The target is a LacI family transcriptional regulator from Salmonella enterica I.

Target sequence: MDLTPTPLDMLVGFSHEKVGQATGEYLLSKGYRRPGLLWTADRRAAQRKQGLCSVLQRHAIHAVPQVDVPLPASLSLGRSGLSQLFDEGTFDVIVCSSDTLAQGAMMEAESRGCASRMI

Starting nanobody, numbered sequentially along the chain: QVQLVESGGGSVQAGGSLRLSCAASGRTFSDYAMAWFRQAPGKERENVAVIVWGSGKAYYAESVKGRFTISRDNAKNTVYLQMNSLKPEDTAVYYCAALSWYSLNRNLPSNADYWGQGTQVTVSS

Structure prediction before any mutation:
Amino acid sequence: MDLTPTPLDMLVGFSHEKVGQATGEYLLSKGYRRPGLLWTADRRAAQRKQGLCSVLQRHAIHAVPQVDVPLPASLSLGRSGLSQLFDEGTFDVIVCSSDTLAQGAMMEAESRGCASRMI
Amino acid sequence: QVQLVESGGGSVQAGGSLRLSCAASGRTFSDYAMAWFRQAPGKERENVAVIVWGSGKAYYAESVKGRFTISRDNAKNTVYLQMNSLKPEDTAVYYCAALSWYSLNRNLPSNADYWGQGTQVTVSS
Repeated sequence: MDLTPTPLDMLVGFSHEKVGQATGEYLLSKGYRRPGLLWTADRRAAQRKQGLCSVLQRHAIHAVPQVDVPLPASLSLGRSGLSQLFDEGTFDVIVCSSDTLAQGAMMEAESRGCASRMI
Repeated sequence: QVQLVESGGGSVQAGGSLRLSCAASGRTFSDYAMAWFRQAPGKERENVAVIVWGSGKAYYAESVKGRFTISRDNAKNTVYLQMNSLKPEDTAVYYCAALSWYSLNRNLPSNADYWGQGTQVTVSS
């Protein structure tokens, strides 16, 4: 049996960065132009962010604002993070690093009457 | 090729003011957020202020809000930090940086693509 060793860190790093790149391409394909990010401080989320930002940068979507939240993610951090973003600007899409943050952000957007900005 | 050159540092007594300048050259930074960081002796480099070049929107560390103002001049390709009501704890080397991406609450040195060499600010009591 011929096993070719592959460095785990390199494979994981490339995978998560490529997932981020795919997310960026998806947002562009839907016509979003003013994203805001709500992001956790873990290594894998950081790699996804790097991939996302590289795509947005190449397509002239630059200076993208972000709120960083501590681990573990929670609904309340999703709510407060979105509140910080909305206090500083307007967005046509909010991208979250986890489903828990996204749920909290959606609750805050609904309480503000801004549900259409979450698509 | 790309250069960020800080100037305007110096010594001042507490309560005084200084204005730092960061002249950028070698490329356009319209797709960047420009920032000032500082590093006091024995401490880690920390973000002080960020300005989004295109819109002119600015963000500040809590410790400097109301005292410091970041601004930019598109014609001169230059970023400024007006520092008022200076305190001894503001003593540090101040660095200009270009961030292709920024956080509202946690900008780390690793966010920067380009750095200046720094200018010393010393505030005496």

Every structure and outcome here is a computed prediction, and none has been checked by experiment.

## Phenylalanine at 104

Is mutating the nanobody's leucine 104 to phenylalanine harmful or helpful to the complex? Very harmful, the prediction says, so the starting design remains the current lead. Leu104, in CDR3, makes a backbone hydrogen bond with the target's Gln66 and nestles against Val67, Gln84, Leu85 and Glu88, between a strand and a helix. The variant cannot be placed reliably on the target. A rigid ring may suit this spot less well than a branched, adaptable side chain.

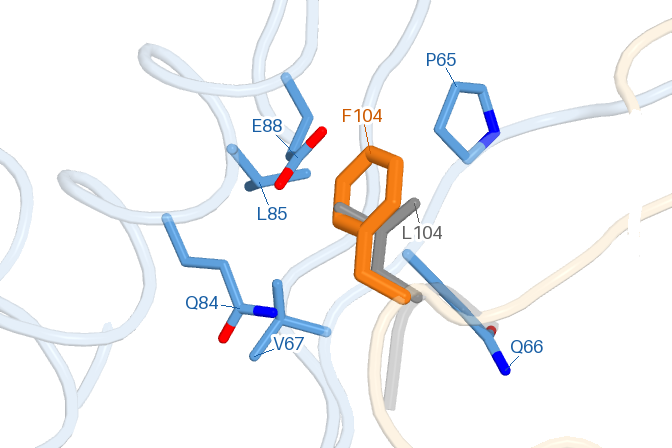
Leucine 104 to phenylalanine near the target's Val67, Leu85 and Glu88, with the old side chain gray, the new one orange and target residues blue. In every panel, a dashed line is a polar contact in that particular model; the text goes by what most predictions agree on, which may be fewer bonds.

## Positions 104 and 111

Can I order leucine 104 to phenylalanine plus asparagine 111 to proline without worrying about losing binding? No, predicted binding drops sharply. Asn111, also in CDR3, has no consistent target contact in the current lead, and the variant's placement is again uncertain. Phe104 does similar damage alone, so we learn little about proline.

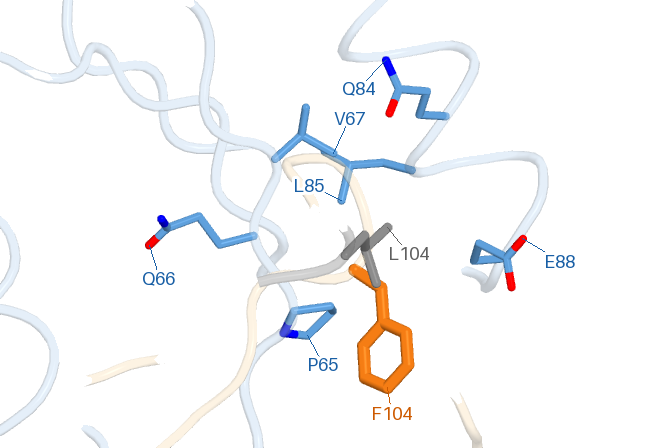
Leucine 104 to phenylalanine, overlaid on the earlier pose beside the target's Val67, Leu85 and Glu88.

## Glycine at 105

Would you agree that mutating asparagine 105 to glycine makes a better binder? You shouldn't, as it is predicted to be far worse. Asn105 in CDR3 hydrogen-bonds to the backbone of the target's Asp68. Glycine has no side chain and makes a loop more flexible, either of which could explain why no dependable complex emerges.

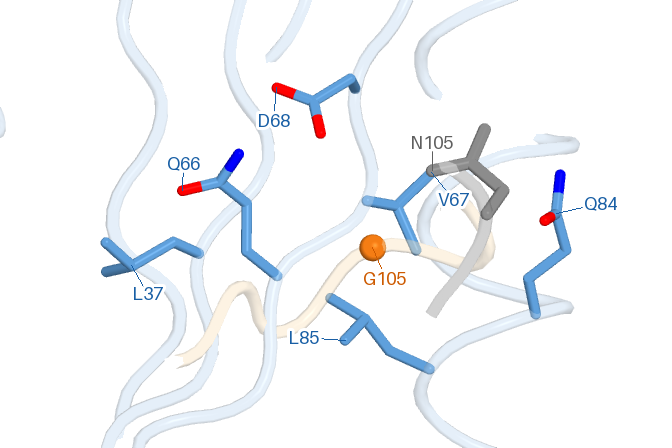
Asparagine 105 to glycine, overlaid on the earlier pose near the target's Val67, Asp68 and Gln84.

## Positions 100 and 101

Suppose we mutate serine 100 to valine and tryptophan 101 to threonine, both in CDR3. Is that an upgrade? No, it is a predicted downgrade. Ser100 only grazes the target's Gln57 and Ala63, whereas Val100 rests against Cys53 and Gln57 and forms backbone hydrogen bonds with Ala63 and Val64. Thr101 gives up tryptophan's contacts with Cys53 and Gln66, keeps Lys49 and Val64, and adds a hydrogen bond to Lys49.

Elsewhere, the nanobody's Arg27 bonds to the backbone of Gln57, its Asn105 leans on Asp68, and its Tyr59 leaves Glu88. These mixed changes don't account for the decline.

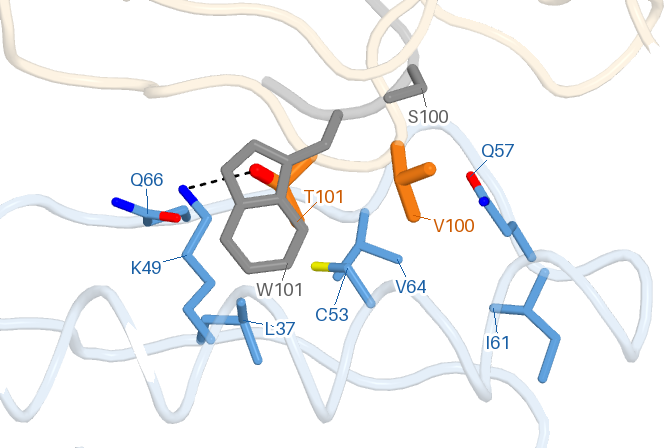
Serine 100 to valine and tryptophan 101 to threonine, with the target's Lys49, Cys53, Gln57 and Val64.

## Positions 30 and 31

Does mutating serine 30 to tyrosine and aspartate 31 to arginine, in CDR1, help or harm? It does great harm in the prediction. Ser30 has no regular partner, while Asp31 sits against His62 in a target loop. Both replacements are bulkier and one reverses a charge, but without a trustworthy model of the complex, neither can be singled out.

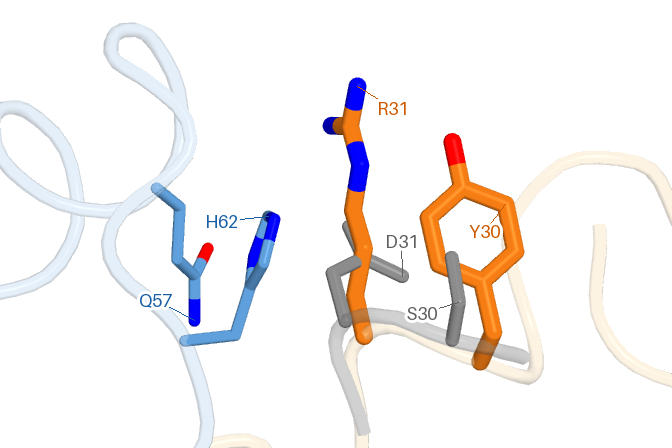
Serine 30 to tyrosine and aspartate 31 to arginine, near the target's Gln57 and His62.

## Valine at 100

Is serine 100 to valine safe to order by itself? No, binding is expected to fall. Valine again replaces serine's glancing touch with packing against the target's Cys53 and Gln57 and backbone bonds to Ala63 and Val64. The nanobody's Lys57 gains a salt bridge to Glu88 and its Asn105 meets Asp68, while its Tyr59 loses Glu88. The contacts look richer, so they leave the result unexplained.

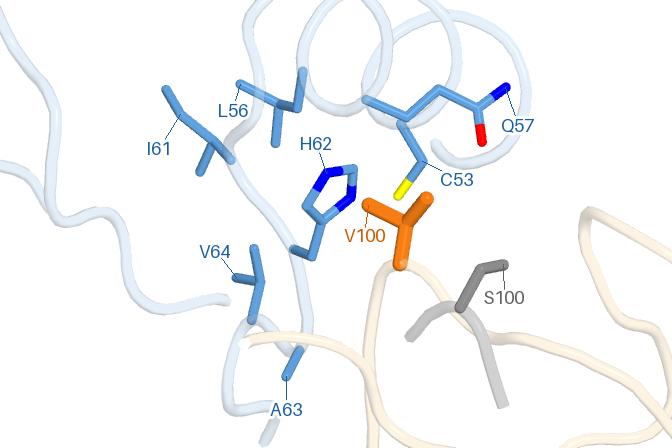
Serine 100 to valine among the target's Cys53, Gln57, Ala63 and Val64.

## Positions 30 and 59

Is it fair to say that serine 30 to arginine with tyrosine 59 to arginine beats the current lead? No, the predicted binding is far weaker. Tyr59 in CDR2 lies against the target's Glu88, and Ser30 has no steady contact. Arginine might seem a natural partner for glutamate, but this more positively charged variant finds no convincing position on the target. Either mutation could be responsible.

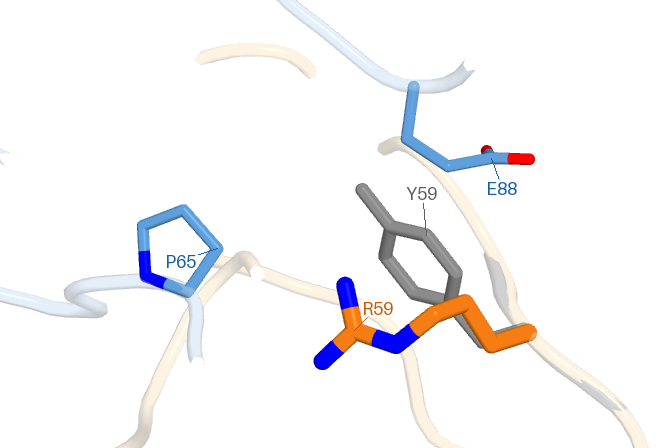
Tyrosine 59 to arginine, overlaid on the earlier pose beside the target's Pro65 and Glu88.

## Valine at 102

What if someone mutates tyrosine 102 to valine: is that a step up? No, it is a large predicted step down. Tyr102 in CDR3 covers the target's Ala63, Val64 and Pro65, and its backbone bonds to Gln66. The variant's binding mode is unresolved. Aromatic rings stack well against proline, and valine is probably too small to cover the same surface.

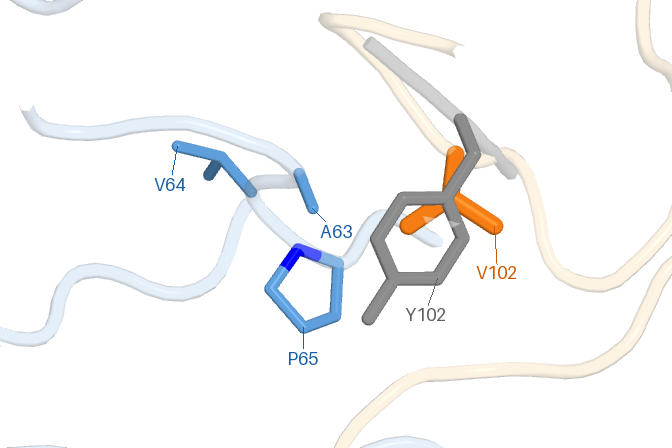
Tyrosine 102 to valine beside the target's Ala63, Val64 and Pro65.

## Positions 59 and 102

Is tyrosine 59 to phenylalanine with tyrosine 102 to isoleucine good or bad for the complex? Very bad, by prediction. Phe59 removes a hydroxyl from the residue touching the target's Glu88, and Ile102 removes the ring over Ala63 through Pro65. No reliable complex results. The valine result makes position 102 the likelier cause, though neither mutation is isolated.

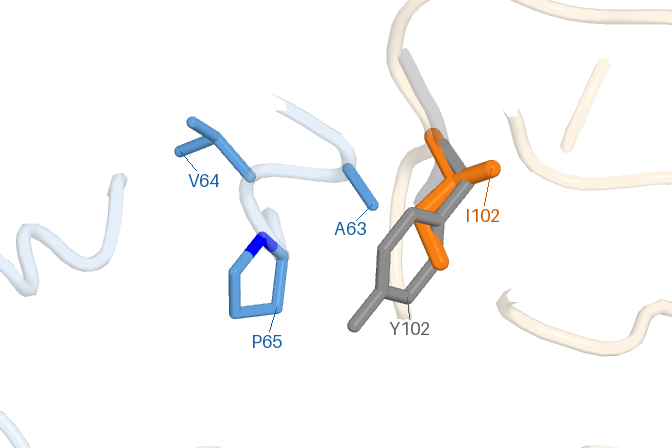
Tyrosine 102 to isoleucine, overlaid on the earlier pose with the target's Ala63, Val64 and Pro65.

## Tyrosine at 101

Could I order tryptophan 101 to tyrosine and expect to keep binding? Yes, predicted binding holds about steady, though the current lead stays in place. Tyrosine touches the same target residues as tryptophan: Lys49 and Cys53 on a helix, and Val64 and Gln66 on the strand. The nanobody's Lys57 adds a salt bridge to Glu88, and its Ser103 reaches Gln66. Tryptophan's larger ring appears dispensable.

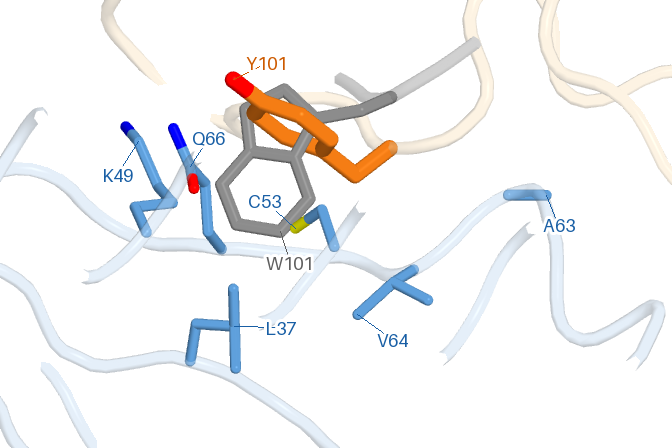
Tryptophan 101 to tyrosine among the target's Lys49, Cys53, Val64 and Gln66.

## Threonine at 101

Would you back the claim that tryptophan 101 to threonine, alone, makes a better binder? You should: it is predicted to bind better and becomes the current lead. Of tryptophan's partners on the target, threonine keeps only Val64. The nanobody's Lys57 forms the Glu88 salt bridge, its Asn105 settles against Asp68, and its Tyr59 lets go of Glu88.

The nanobody's Ser100 now hydrogen-bonds to Gln57 and pairs its backbone with Ala63 and Val64. Threonine favors extended backbones, and its small size may let CDR3 lie more snugly along the target's strand.

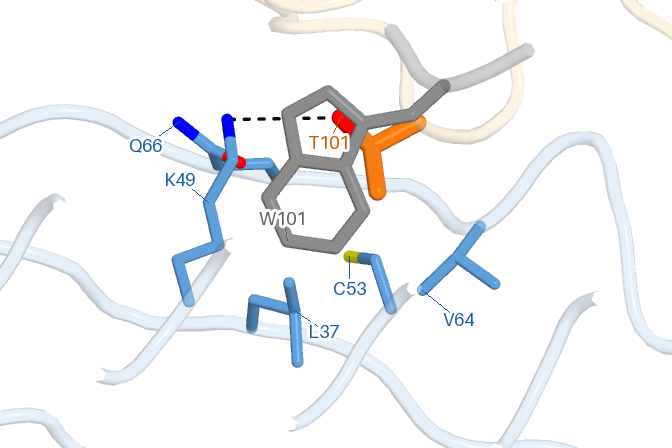
Tryptophan 101 to threonine, with the target's Lys49, Cys53, Val64 and Gln66.

## Positions 100 and 105

Suppose we now mutate serine 100 to valine and asparagine 105 to glycine. Would that improve things? No, it is a major predicted downgrade. Val100 keeps the backbone bonds and touches the target's Gln57 and His62, but loses serine's hydrogen bond to Gln57. Gly105 abandons Asp68 and merely brushes Gln84.

The nanobody's Asp113 also loses its bond to Gln57. New contacts from its Asp31, Thr101 and Leu104, to Ala63, Lys49 and Pro65 respectively, don't compensate. Glycine is the stronger suspect, given its earlier showing alone.

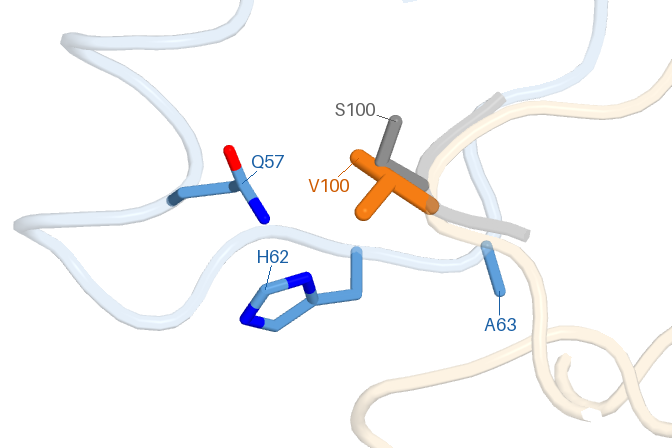
Serine 100 to valine near the target's Gln57, His62 and Ala63.

## Proline at 111

Does asparagine 111 to proline help or hurt the current lead? The prediction is that it hurts. With Thr101 in place, Asn111 hydrogen-bonds to the target's Lys49. Proline still touches that lysine, but its side chain cannot make the bond. This loss may outweigh a new contact between the nanobody's Leu104 and the target's Pro65.

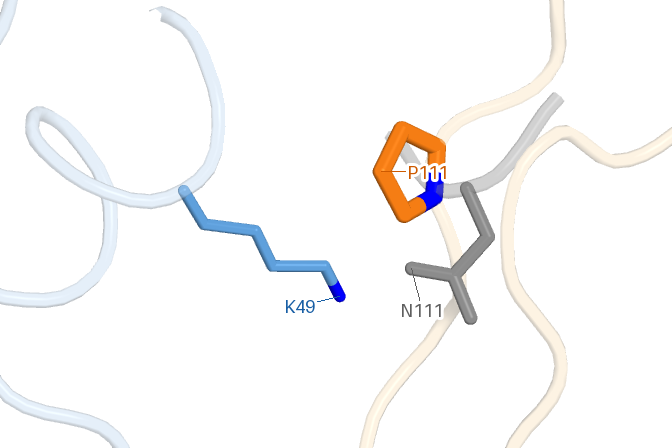
Asparagine 111 to proline beside the target's Lys49.

## Position 102 alongside Thr101

Can I safely order tyrosine 102 to valine in this background? No, binding is predicted to fall steeply. Tyr102 now spans the target's Ala63, Val64, Pro65 and Glu88, and hydrogen-bonds to that glutamate. Valine retains only the backbone bonds to Val64 and Gln66. Backbone pairing apparently isn't enough without the ring and its hydroxyl.

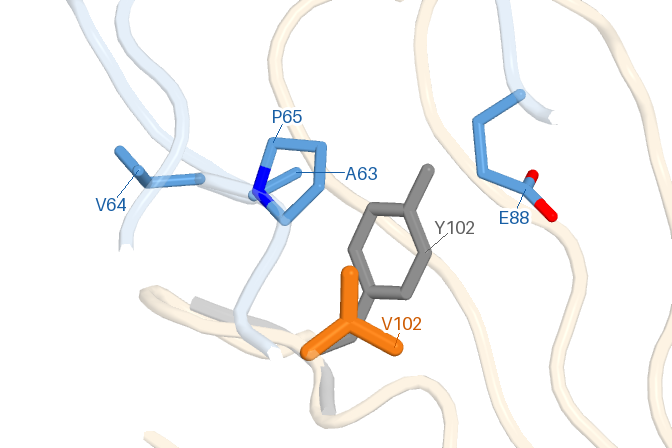
Tyrosine 102 to valine, with the target's Ala63, Val64, Pro65 and Glu88.

## Histidine at 108

Is it true that leucine 108 to histidine gives a better binder? No, it comes out worse in the prediction. Neither side chain at this CDR3 position holds a lasting target contact, and the nanobody's Thr101 actually gains one with the target's Lys49. The contacts offer no explanation, although leucine may help support the loop's shape.

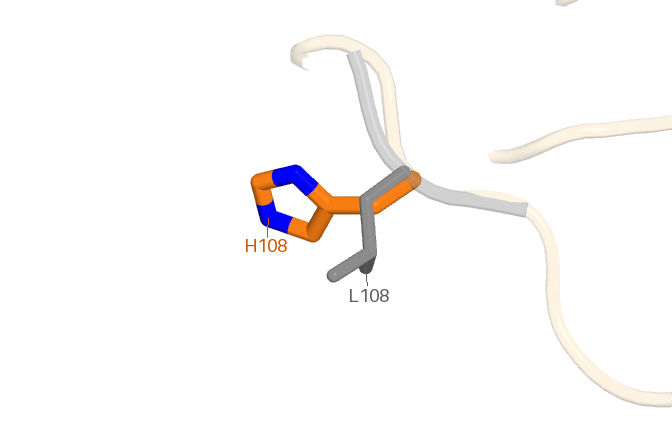
Leucine 108 to histidine, with no target residue close enough to be drawn.

## Positions 100 and 111

Say we combine serine 100 to valine with asparagine 111 to proline. Is that an upgrade? Yes, a predicted upgrade, and this variant becomes the current lead. Val100 keeps its contact with the target's Gln57 and the backbone bonds to Ala63 and Val64, while Pro111 moves from Lys49 to lie against Cys53. The side-chain hydrogen bonds of Ser100 and Asn111 are gone.

In return, the nanobody's Leu99 forms a backbone bond with Ala63, its Asp31 hydrogen-bonds to His62, and its Thr101 meets Lys49. Both mutations have fared poorly in other settings, so the gain seems to belong to the combination. Perhaps together they shape a nonpolar surface that suits the target's helix.

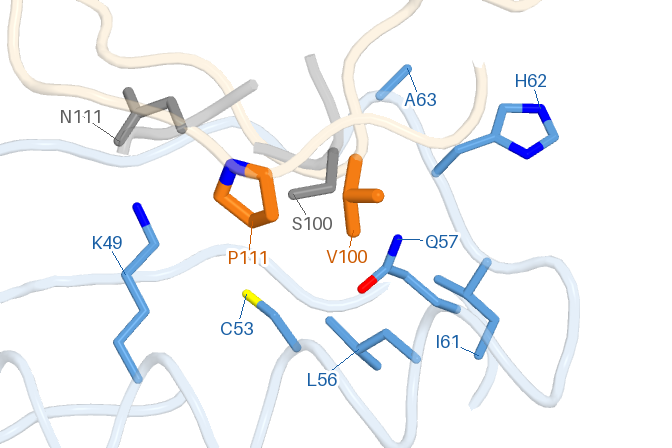
Serine 100 to valine and asparagine 111 to proline, with the target's Lys49, Cys53, Gln57 and Ala63.

## Positions 57 and 102

Is mutating the nanobody's lysine 57 to serine and tyrosine 102 to arginine helpful or harmful? Severely harmful, as predicted here. Lys57 in CDR2 only skims the target's Glu88 in the current lead, whereas Tyr102 bonds to it and covers the strand. The variant has no credible docked position. Losing the ring is the likelier cause, as it fits every other mutation at 102, but Ser57 may contribute.

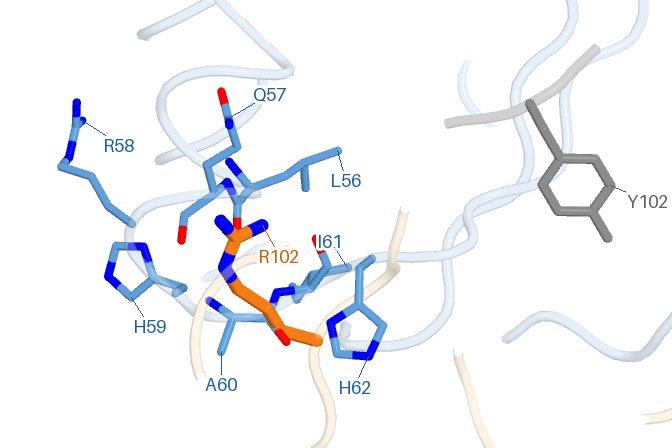
Tyrosine 102 to arginine, overlaid on the earlier pose with the target's Gln57, Ile61 and His62.

## Positions 101 and 104

Can I order threonine 101 to tryptophan with leucine 104 to phenylalanine and count on keeping binding? No, expect a large drop. Trp101 regains the target's Cys53 and Gln66 but loses threonine's hydrogen bond to Lys49, and the nanobody's Pro111 comes off Cys53. Phe104 keeps leucine's partners and adds packing against Gln66 and Gln84. The rings touch more of the target, but may disturb how the loop sits. Both match earlier preferences for smaller residues, and their effects can't be separated here.

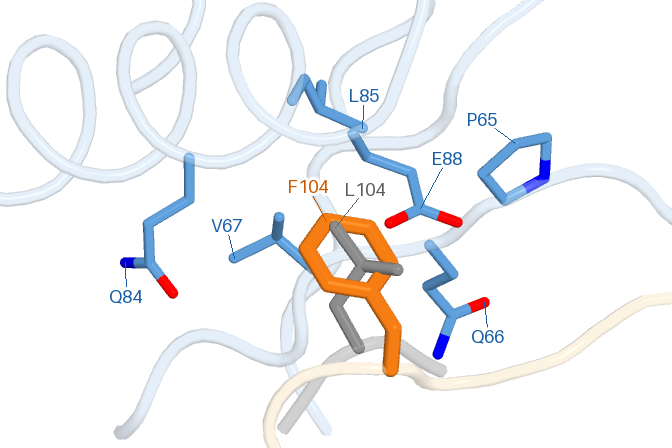
Leucine 104 to phenylalanine among the target's Pro65, Val67, Gln84, Leu85 and Glu88.

## What this target wants

The best design overall carries serine 100 to valine, tryptophan 101 to threonine and asparagine 111 to proline. Its modelled interface is confident, and its predicted binding is far better than the starting nanobody's.

Final sequence: QVQLVESGGGSVQAGGSLRLSCAASGRTFSDYAMAWFRQAPGKERENVAVIVWGSGKAYYAESVKGRFTISRDNAKNTVYLQMNSLKPEDTAVYYCAALVTYSLNRNLPSPADYWGQGTQVTVSS

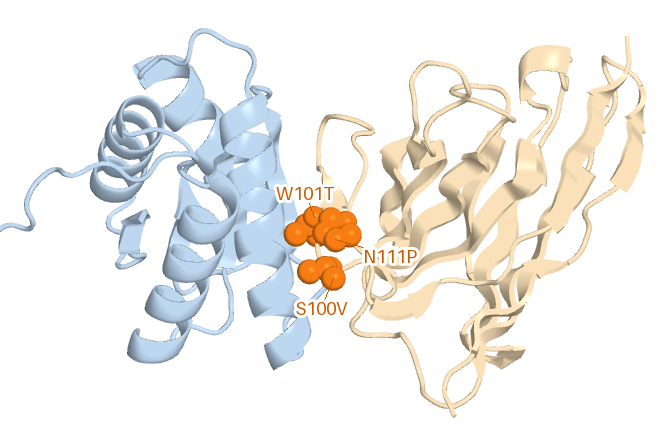
The final complex, with the target pale blue, the nanobody pale orange and the side chains that differ from the start as orange spheres.

The predictions favor a CDR3 that runs along the target from Ala63 to Asp68, held by backbone hydrogen bonds from nanobody residues 99, 100, 102 and 104. Along that stretch, they favor tyrosine at 102 to cover Pro65 and bond to Glu88, leucine at 104 against Val67 and Leu85, and asparagine at 105 to hold Asp68. The nanobody's Ser103, Arg106 and Leu108 also gather around Asp68. At the edges, its Asp31 and Tyr32 bond to His62, and its Tyr59 bonds to Glu88.

Facing the target's Lys49, Cys53 and Gln57, the predictions prefer compact side chains: threonine at 101, with valine at 100 and proline at 111 introduced as a pair. They disfavor phenylalanine at 104, glycine at 105, histidine at 108 and every tested replacement of Tyr102, as well as the bulky, arginine-bearing pairs tried in CDR1 and CDR2. Above all, they favor side chains that work together in the loop over those that simply touch more of the target.